The target was the cell filamentation protein Fic from Enterococcus cecorum.

Target sequence: MKDEATIQSDFQKLLDSDYSITEKALRLFLYMSKNQIFWDGNKRCALISANALMYKYGVGLLSIPEADFITFNEYLSNYYHSDQTSQERQLLHFMYDHCIFGIDYQS

Starting minibinder sequence: MTLIENILAEIFGGADEEIVQRFEARFAGAVKASRERIAASGYSEAEKARRRRHLSILEKLAALLIKAMDEVNA

A model of the two together, with the target as the first chain:
């Protein structure tokens, strides 16, 4: 189980990365979700943290539509049980396509 | 919860009020447009209800983030 100092360092590395703000937010969500950093409501805390980052930079909001709950939870479960990059990419792709709101009407 | 507060403080520190205000205006416009599209759509009443609930969730999320940002930067 990761201690707070390790979590803080991993968080700073992500913020300092070359990823877009939206991708940083999605990867923060995945990191916090998989590492079970919080008690009950870990996904809720991960979602709030990702949204704080997106909101700060005005790039949108991350929310899972009710119609996508089943698919989202299946992909998230696959991600939890695998260290494979393919499962991570599948979940990231899904979230980019279905779960980001308020970016641009034209998109 | 103490860890979440530290993360939020690090993220919201130094937030640019102009960027946030522009996003808030854009978000409000997007929600209004989405409500109009739902009302005009051929979606079933069940699907309209689901989409309206999701818009409400987004509005509550935005309100929570505004409050959290104000508390961090107070």
């Amino acid at each position: 189980m990761k201690d707070e100092a390790t979590i803080q360092s991993d968080f700073q590395k992500l913020l300092d990365s070359d990823y877009s703000i939206t991708e940083k937010a999605l990867r923060l969500f995945l990191y916090m979700s998989k590492n079970q950093i919080f008690w009950d409501g870990n996904k809720r805390c991960a979602l709030i943290s990702a949204n704080a980052l997106m909101y700060k930079y005005g790039v949108g909001l991350l929310s899972i539509p009710e119609a996508d709950f089943i698919t989202f939870n299946e992909y998230l479960s696959n991600y939890y049980h695998s260290d494979q990059t393919s499962q991570e990419r599948q979940l990231l792709h899904f979230m980019y396509d279905h779960c980001i709101f308020g970016i641009d009407y034209q998109s | 919860m103490t860890l979440i507060e530290n993360i939020l403080a690090e993220i919201f520190g130094g937030a640019d009020e102009e960027i946030v205000q522009r996003f808030e205006a854009r978000f409000a416009g997007a929600v209004k447009a989405s409500r109009e599209r739902i009302a005009a759509s051929g979606y079933s009443e069940a699907e309209k209800a689901r989409r309206r609930r999701h818009l409400s969730i987004l509005e509550k999320l935005a309100a929570l983030l505004i409050k959290a940002m104000d508390e961090v930067n107070a």

All structures and binding outcomes here were computed, with no affinity measurements behind them.

The first design made the mutation L3M in the binder's helix 1 and ranked about the same as the start, which remained the baseline. Leu3 had nestled against target Ile7, Ile37 and Phe38, while methionine reached only target Ile7. The other contacts seemed dispensable.

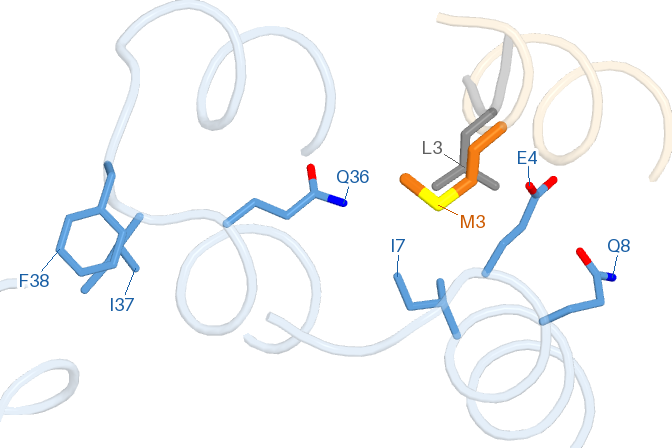
L3M near target Ile7, Ile37 and Phe38, with the old side chain in gray, the new one in orange and the target in blue. The close-ups each come from a single predicted structure, whose polar contacts are dashed; only those that persist from model to model count as bonds in the text.

Combining I11E in helix 1 with L65F and I66V in helix 3 was predicted to diminish binding. Binder Ile11 had lain against target Phe11, Ala52, Leu53 and Lys56, while Leu65 and Ile66 both met target Tyr55. No reliable pose emerged, though a charge in that largely nonpolar patch was a plausible liability.

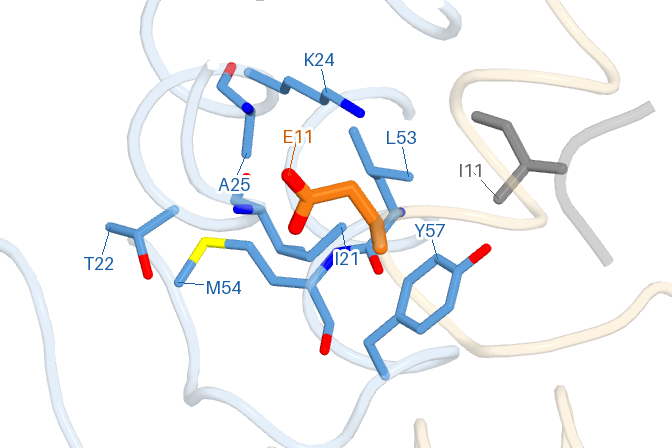
I11E, with the variant laid onto the earlier pose, alongside target Leu53, Met54 and Tyr57.

A design carrying E10W in helix 1, G13W in the following loop and L61H in helix 3 ranked worse. In the baseline, Glu10 hydrogen-bonded to target Gln8, the Gly13 backbone bonded to target Lys56, and binder Leu61 touched target Asn51 and Leu61. The variant could not be placed confidently, leaving the cause open.

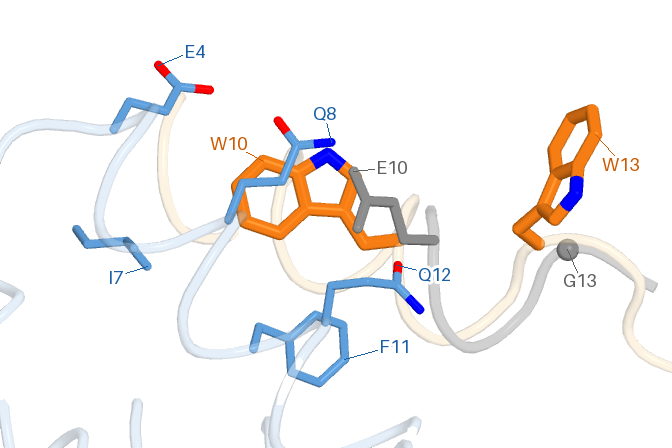
E10W and G13W, shown with target Gln8, Phe11 and Gln12.

L8I in helix 1, with L58M and L65S in helix 3, gave a predicted loss. Binder Leu8 had only grazed the target, but Leu58 rested on target Leu61, Ser63 and Phe101, and Leu65 on target Asn51, Ala52 and Tyr55. A small, polar serine may have left that last patch uncovered, although the new pose was too uncertain to tell.

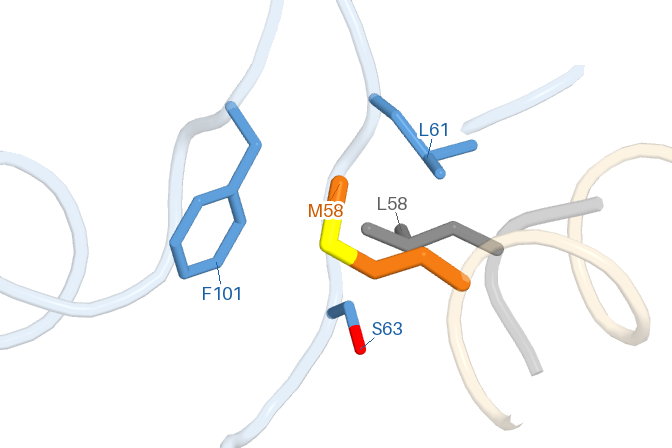
L58M beside target Leu61, Ser63 and Phe101.

A30Y, alone in helix 2, produced a large predicted gain and became the baseline. Ala30 had touched target Tyr105, whereas the tyrosine lay against Gly102 and Ile103 in a target loop. Glycine leaves the backbone accessible, which probably suited a flat ring. Elsewhere, binder Leu8, Phe27 and Met69 gained contacts with target Ile48, Gly102 and Tyr55, respectively.

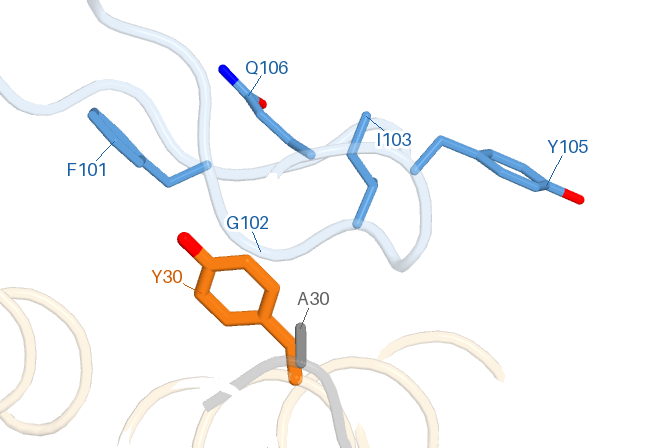
A30Y with target Gly102, Ile103 and Tyr105.

Against this baseline, G14E in the loop, F27L in helix 2 and H54N in helix 3 ranked worse. His54 had hydrogen-bonded to target Ser63 and leaned on target Pro65 and Phe101, but asparagine merely brushed Pro65. Leu27 kept target Leu61 but lost Gly102, and Glu14 found no steady partner. Losing either ring could have mattered.

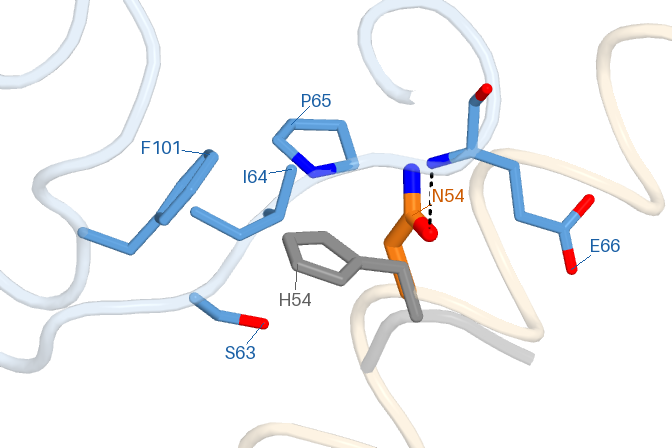
H54N near target Ser63, Pro65 and Phe101.

Pairing R37S in helix 2 with L58F was predicted to diminish binding sharply. Binder Arg37 had made no lasting contact, while Leu58 sat against target Leu61 and Phe101. Crowding by the larger phenylalanine was a reasonable guess, with no dependable pose to confirm it.

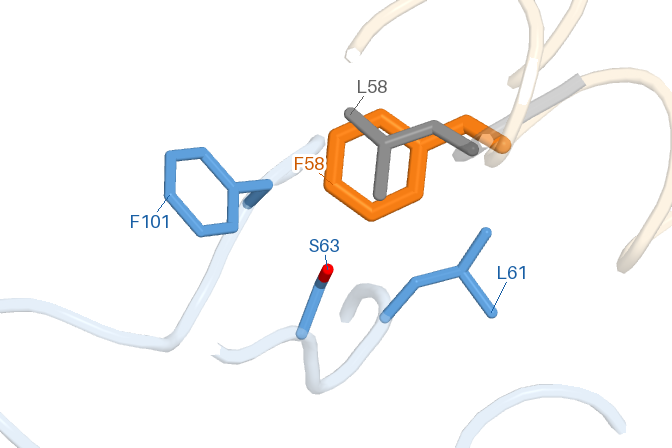
L58F with target Leu61, Ser63 and Phe101.

R37W by itself left the ranking essentially unchanged and was not kept. Tryptophan reached target Gln106, where arginine had no steady contact, but binder Phe27 lost its contact with target Gly102. The two effects may have cancelled.

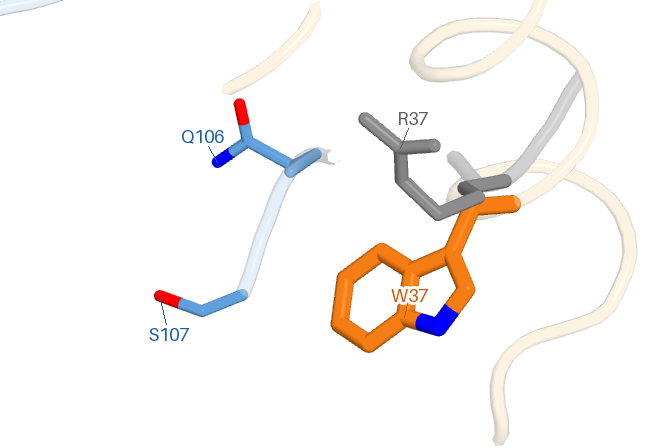
R37W beside target Gln106 and Ser107.

R26V and Y30I in helix 2, together with R53H in helix 3, ranked far worse. These removed the binder's ring on target Gly102 and Ile103, the arginine that paired with target Glu66, and Arg26, which had skimmed target Gly102. The first two looked the likelier costs, but the variant had no trustworthy pose.

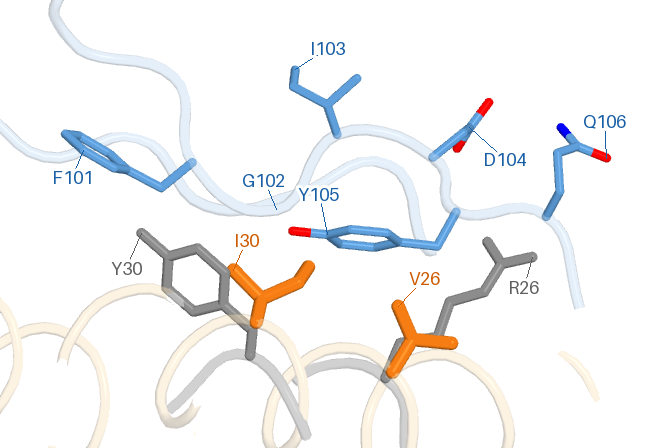
Y30I and R26V near target Gly102, Ile103 and Asp104.

With I4M in helix 1, predicted binding held level and the baseline stayed. Methionine kept isoleucine's contact with target Phe38 and added target Cys45, while binder Leu8 slipped off target Ile48. One nonpolar contact had apparently been traded for another.

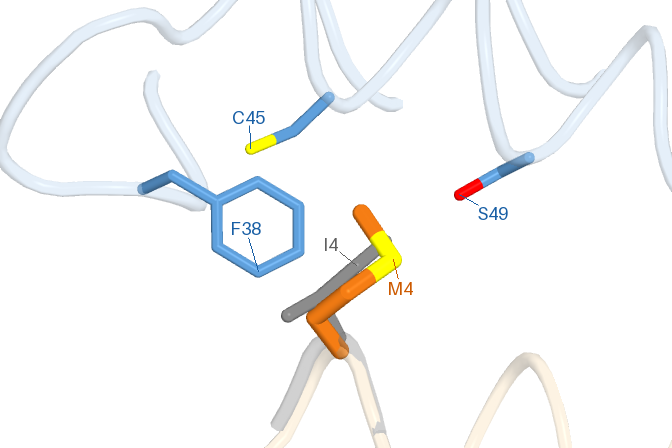
I4M with target Phe38, Cys45 and Ser49.

I11Q, joined by R50I and I57V in helix 3, brought a large predicted loss. Glutamine still touched target Phe11 but gave up Ala52, Leu53 and the backbone hydrogen bond to Lys56. Binder His54 and Leu65 also lost packing against target Ser63 and Ala52, respectively. Since binder positions 50 and 57 had been marginal, the polar residue at 11 was the main suspect.

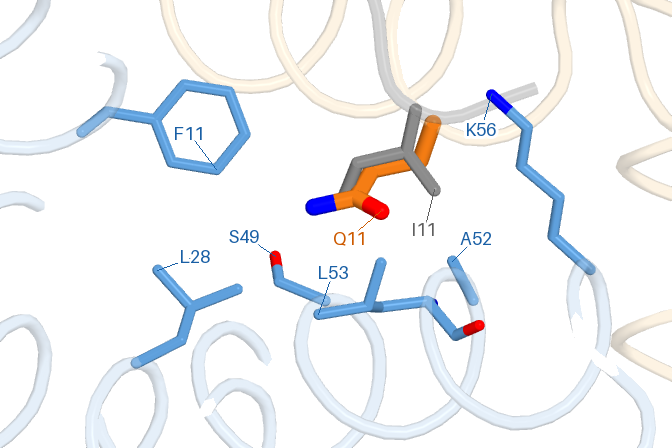
I11Q among target Phe11, Ala52, Leu53 and Lys56.

The design with E10K and F12Y in helix 1, plus L65F, ranked far worse. Lys10 hydrogen-bonded to target Gln12 in place of Gln8, Tyr12 added target Tyr55, and Phe65 added target Ile48, which binder Leu8 lost. These contacts did not readily explain the drop.

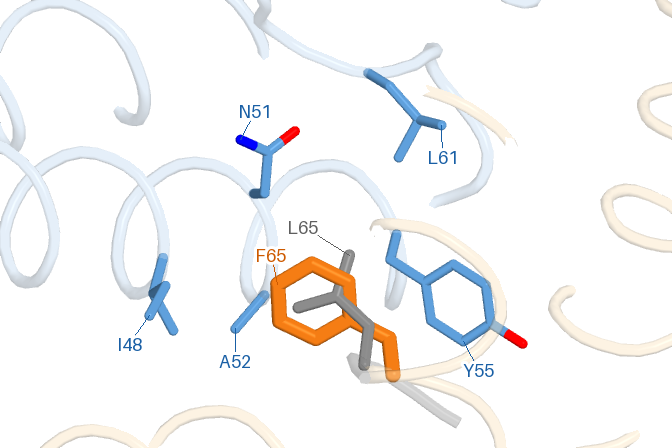
L65F near target Ile48, Asn51, Ala52 and Tyr55.

E10V with A62V in helix 3 was predicted to boost binding greatly, and both were carried forward. Val10 gave up the hydrogen bond to target Gln8 but stayed on target Phe11. Val62 settled against target Leu61, which alanine had scarcely reached. Both put compact nonpolar groups on nonpolar surfaces, and either could have driven the gain.

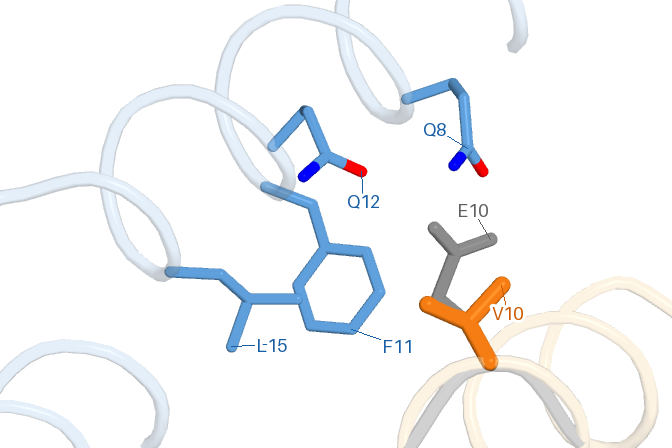
E10V beside target Gln8, Phe11 and Leu15.

A large predicted loss followed F12W and R53H. Tryptophan kept target Ala52 but exchanged Tyr55 for Lys56, and histidine lost arginine's salt bridge to target Glu66. Being shorter and mostly uncharged, histidine was probably a poor substitute. Binder Tyr30 also lost target Ile103, and neither mutation could be blamed alone.

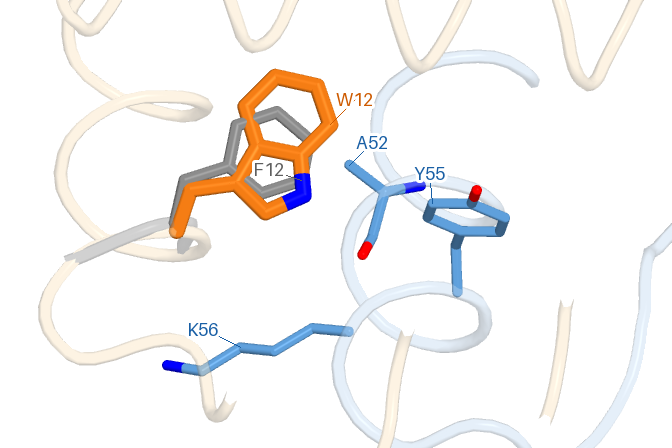
F12W with target Ala52, Tyr55 and Lys56.

L3M, I11Q and the loop mutation A15E together ranked far worse. No convincing pose was found. L3M had been neutral earlier and binder Ala15 had hardly touched target Lys56, so suspicion again fell on removing Ile11 from its nonpolar seat on the target.

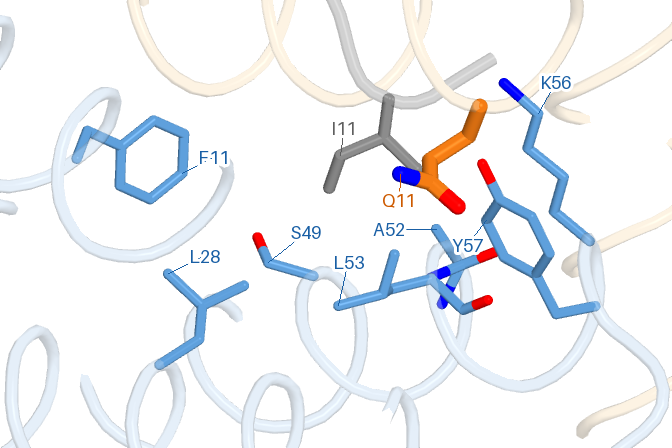
I11Q shown with target Phe11, Leu28, Ala52 and Leu53.

I19Y in helix 2, combined with L61H, was predicted to diminish binding substantially. Tyr19 met target Lys56 instead of Tyr57. His61 lost leucine's packing on target Asn51 and Leu61 and only skimmed nearby residues. Binder Gly13 and Val20 also lost contacts with target Lys56, suggesting a broader shift in fit.

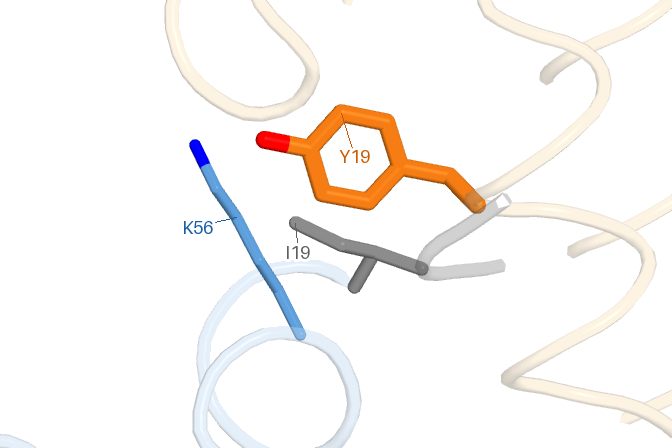
I19Y near target Lys56, with the old binder laid onto the new pose.

I4L and N6K in helix 1, along with I66R, ranked better and became the baseline. Leu4 stayed on target Phe38. Lys6 formed a salt bridge with target Glu4, where asparagine had lacked a partner, and Arg66 replaced packing on target Tyr55 with a hydrogen bond. Binder Ile7 also gained target Phe38. The new polar links may have helped, but neither was tested alone.

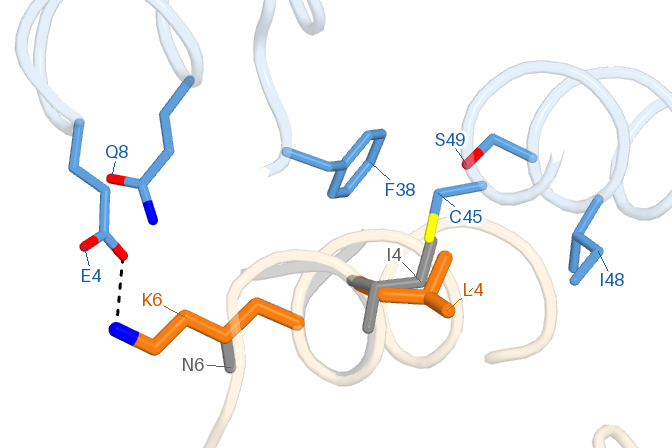
I4L and N6K with target Glu4, Gln8 and Phe38.

F12Q with L58M gave a predicted loss. Phe12 had covered target Ala52, Tyr55 and Lys56, whereas glutamine retained only Ala52. Met58 kept target Leu61 and Phe101 and added Ser63, while binder Lys6, Ile11 and Phe27 each lost some packing. The missing ring offered the simplest explanation.

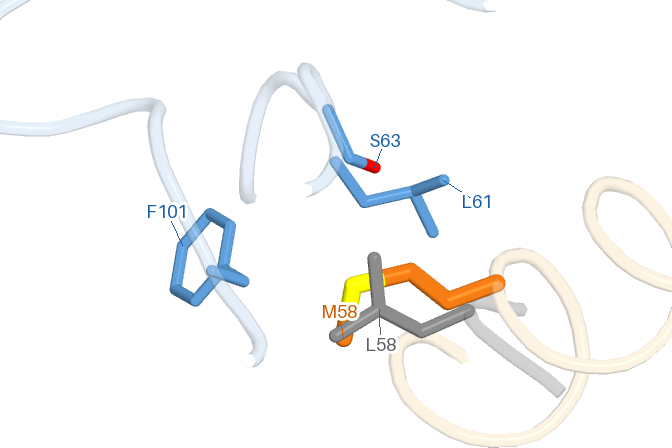
L58M alongside target Leu61, Ser63 and Phe101.

The combination of V10F, I19W and R66N ranked far worse. Phe10 kept target Phe11 and added Leu15, but binder Ile7 lost target Phe11, perhaps displaced by the ring. Trp19 lost isoleucine's contact with target Tyr57, while Asn66 preserved the hydrogen bond to target Tyr55. Excess bulk at binder position 10 or 19 was a possible cause.

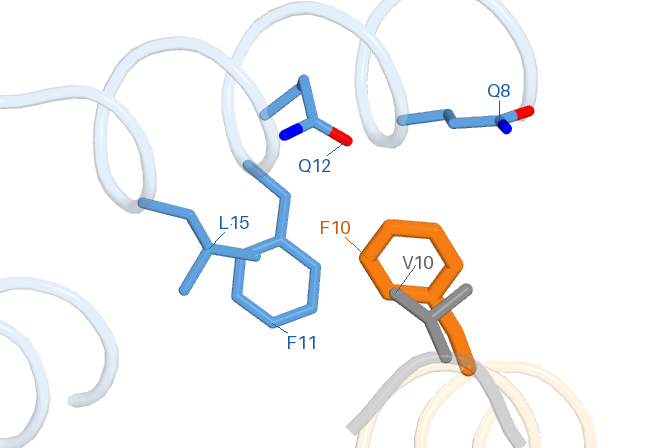
V10F near target Gln8, Phe11 and Leu15.

The best design overall carried I4L, N6K, E10V, A30Y, A62V and I66R. It ranked far better than the start, with a confidently predicted interface.

Final sequence: MTLLEKILAVIFGGADEEIVQRFEARFAGYVKASRERIAASGYSEAEKARRRRHLSILEKLVALLRKAMDEVNA

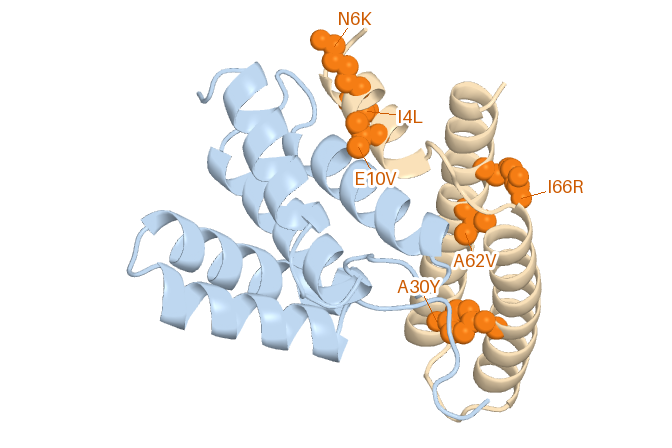
The final complex, with the target in pale blue, the binder in pale orange and side chains that differ from the start as orange spheres.

The predictions favored a binder with closely fitted nonpolar side chains. In helix 1, that meant Ile7, Val10 and Ile11 around target Phe11, and Phe12 over target Ala52 and Tyr55. In helix 3, Leu58, Leu61 and Val62 gathered around target Leu61, with Leu65 on target Ala52. Helix 2 supplied the aromatic rings of Phe23, Phe27 and Tyr30 for the target's loops. Tyr30, on target Gly102 and Ile103, was the only gain traced to a single mutation.

Around this core, the favored designs matched polar partners: binder Lys6 with target Glu4, Arg53 with target Glu66, His54 with target Ser63 and Arg66 with target Tyr55. Binder positions 3, 4 and 37 tolerated some change.

The predictions disfavored designs with polar replacements at binder positions 11, 12, 61 or 65, larger aromatics at 10, 12, 19, 58 or 65, or histidine at 53. All of those came with other mutations, so they remained cautions rather than rules.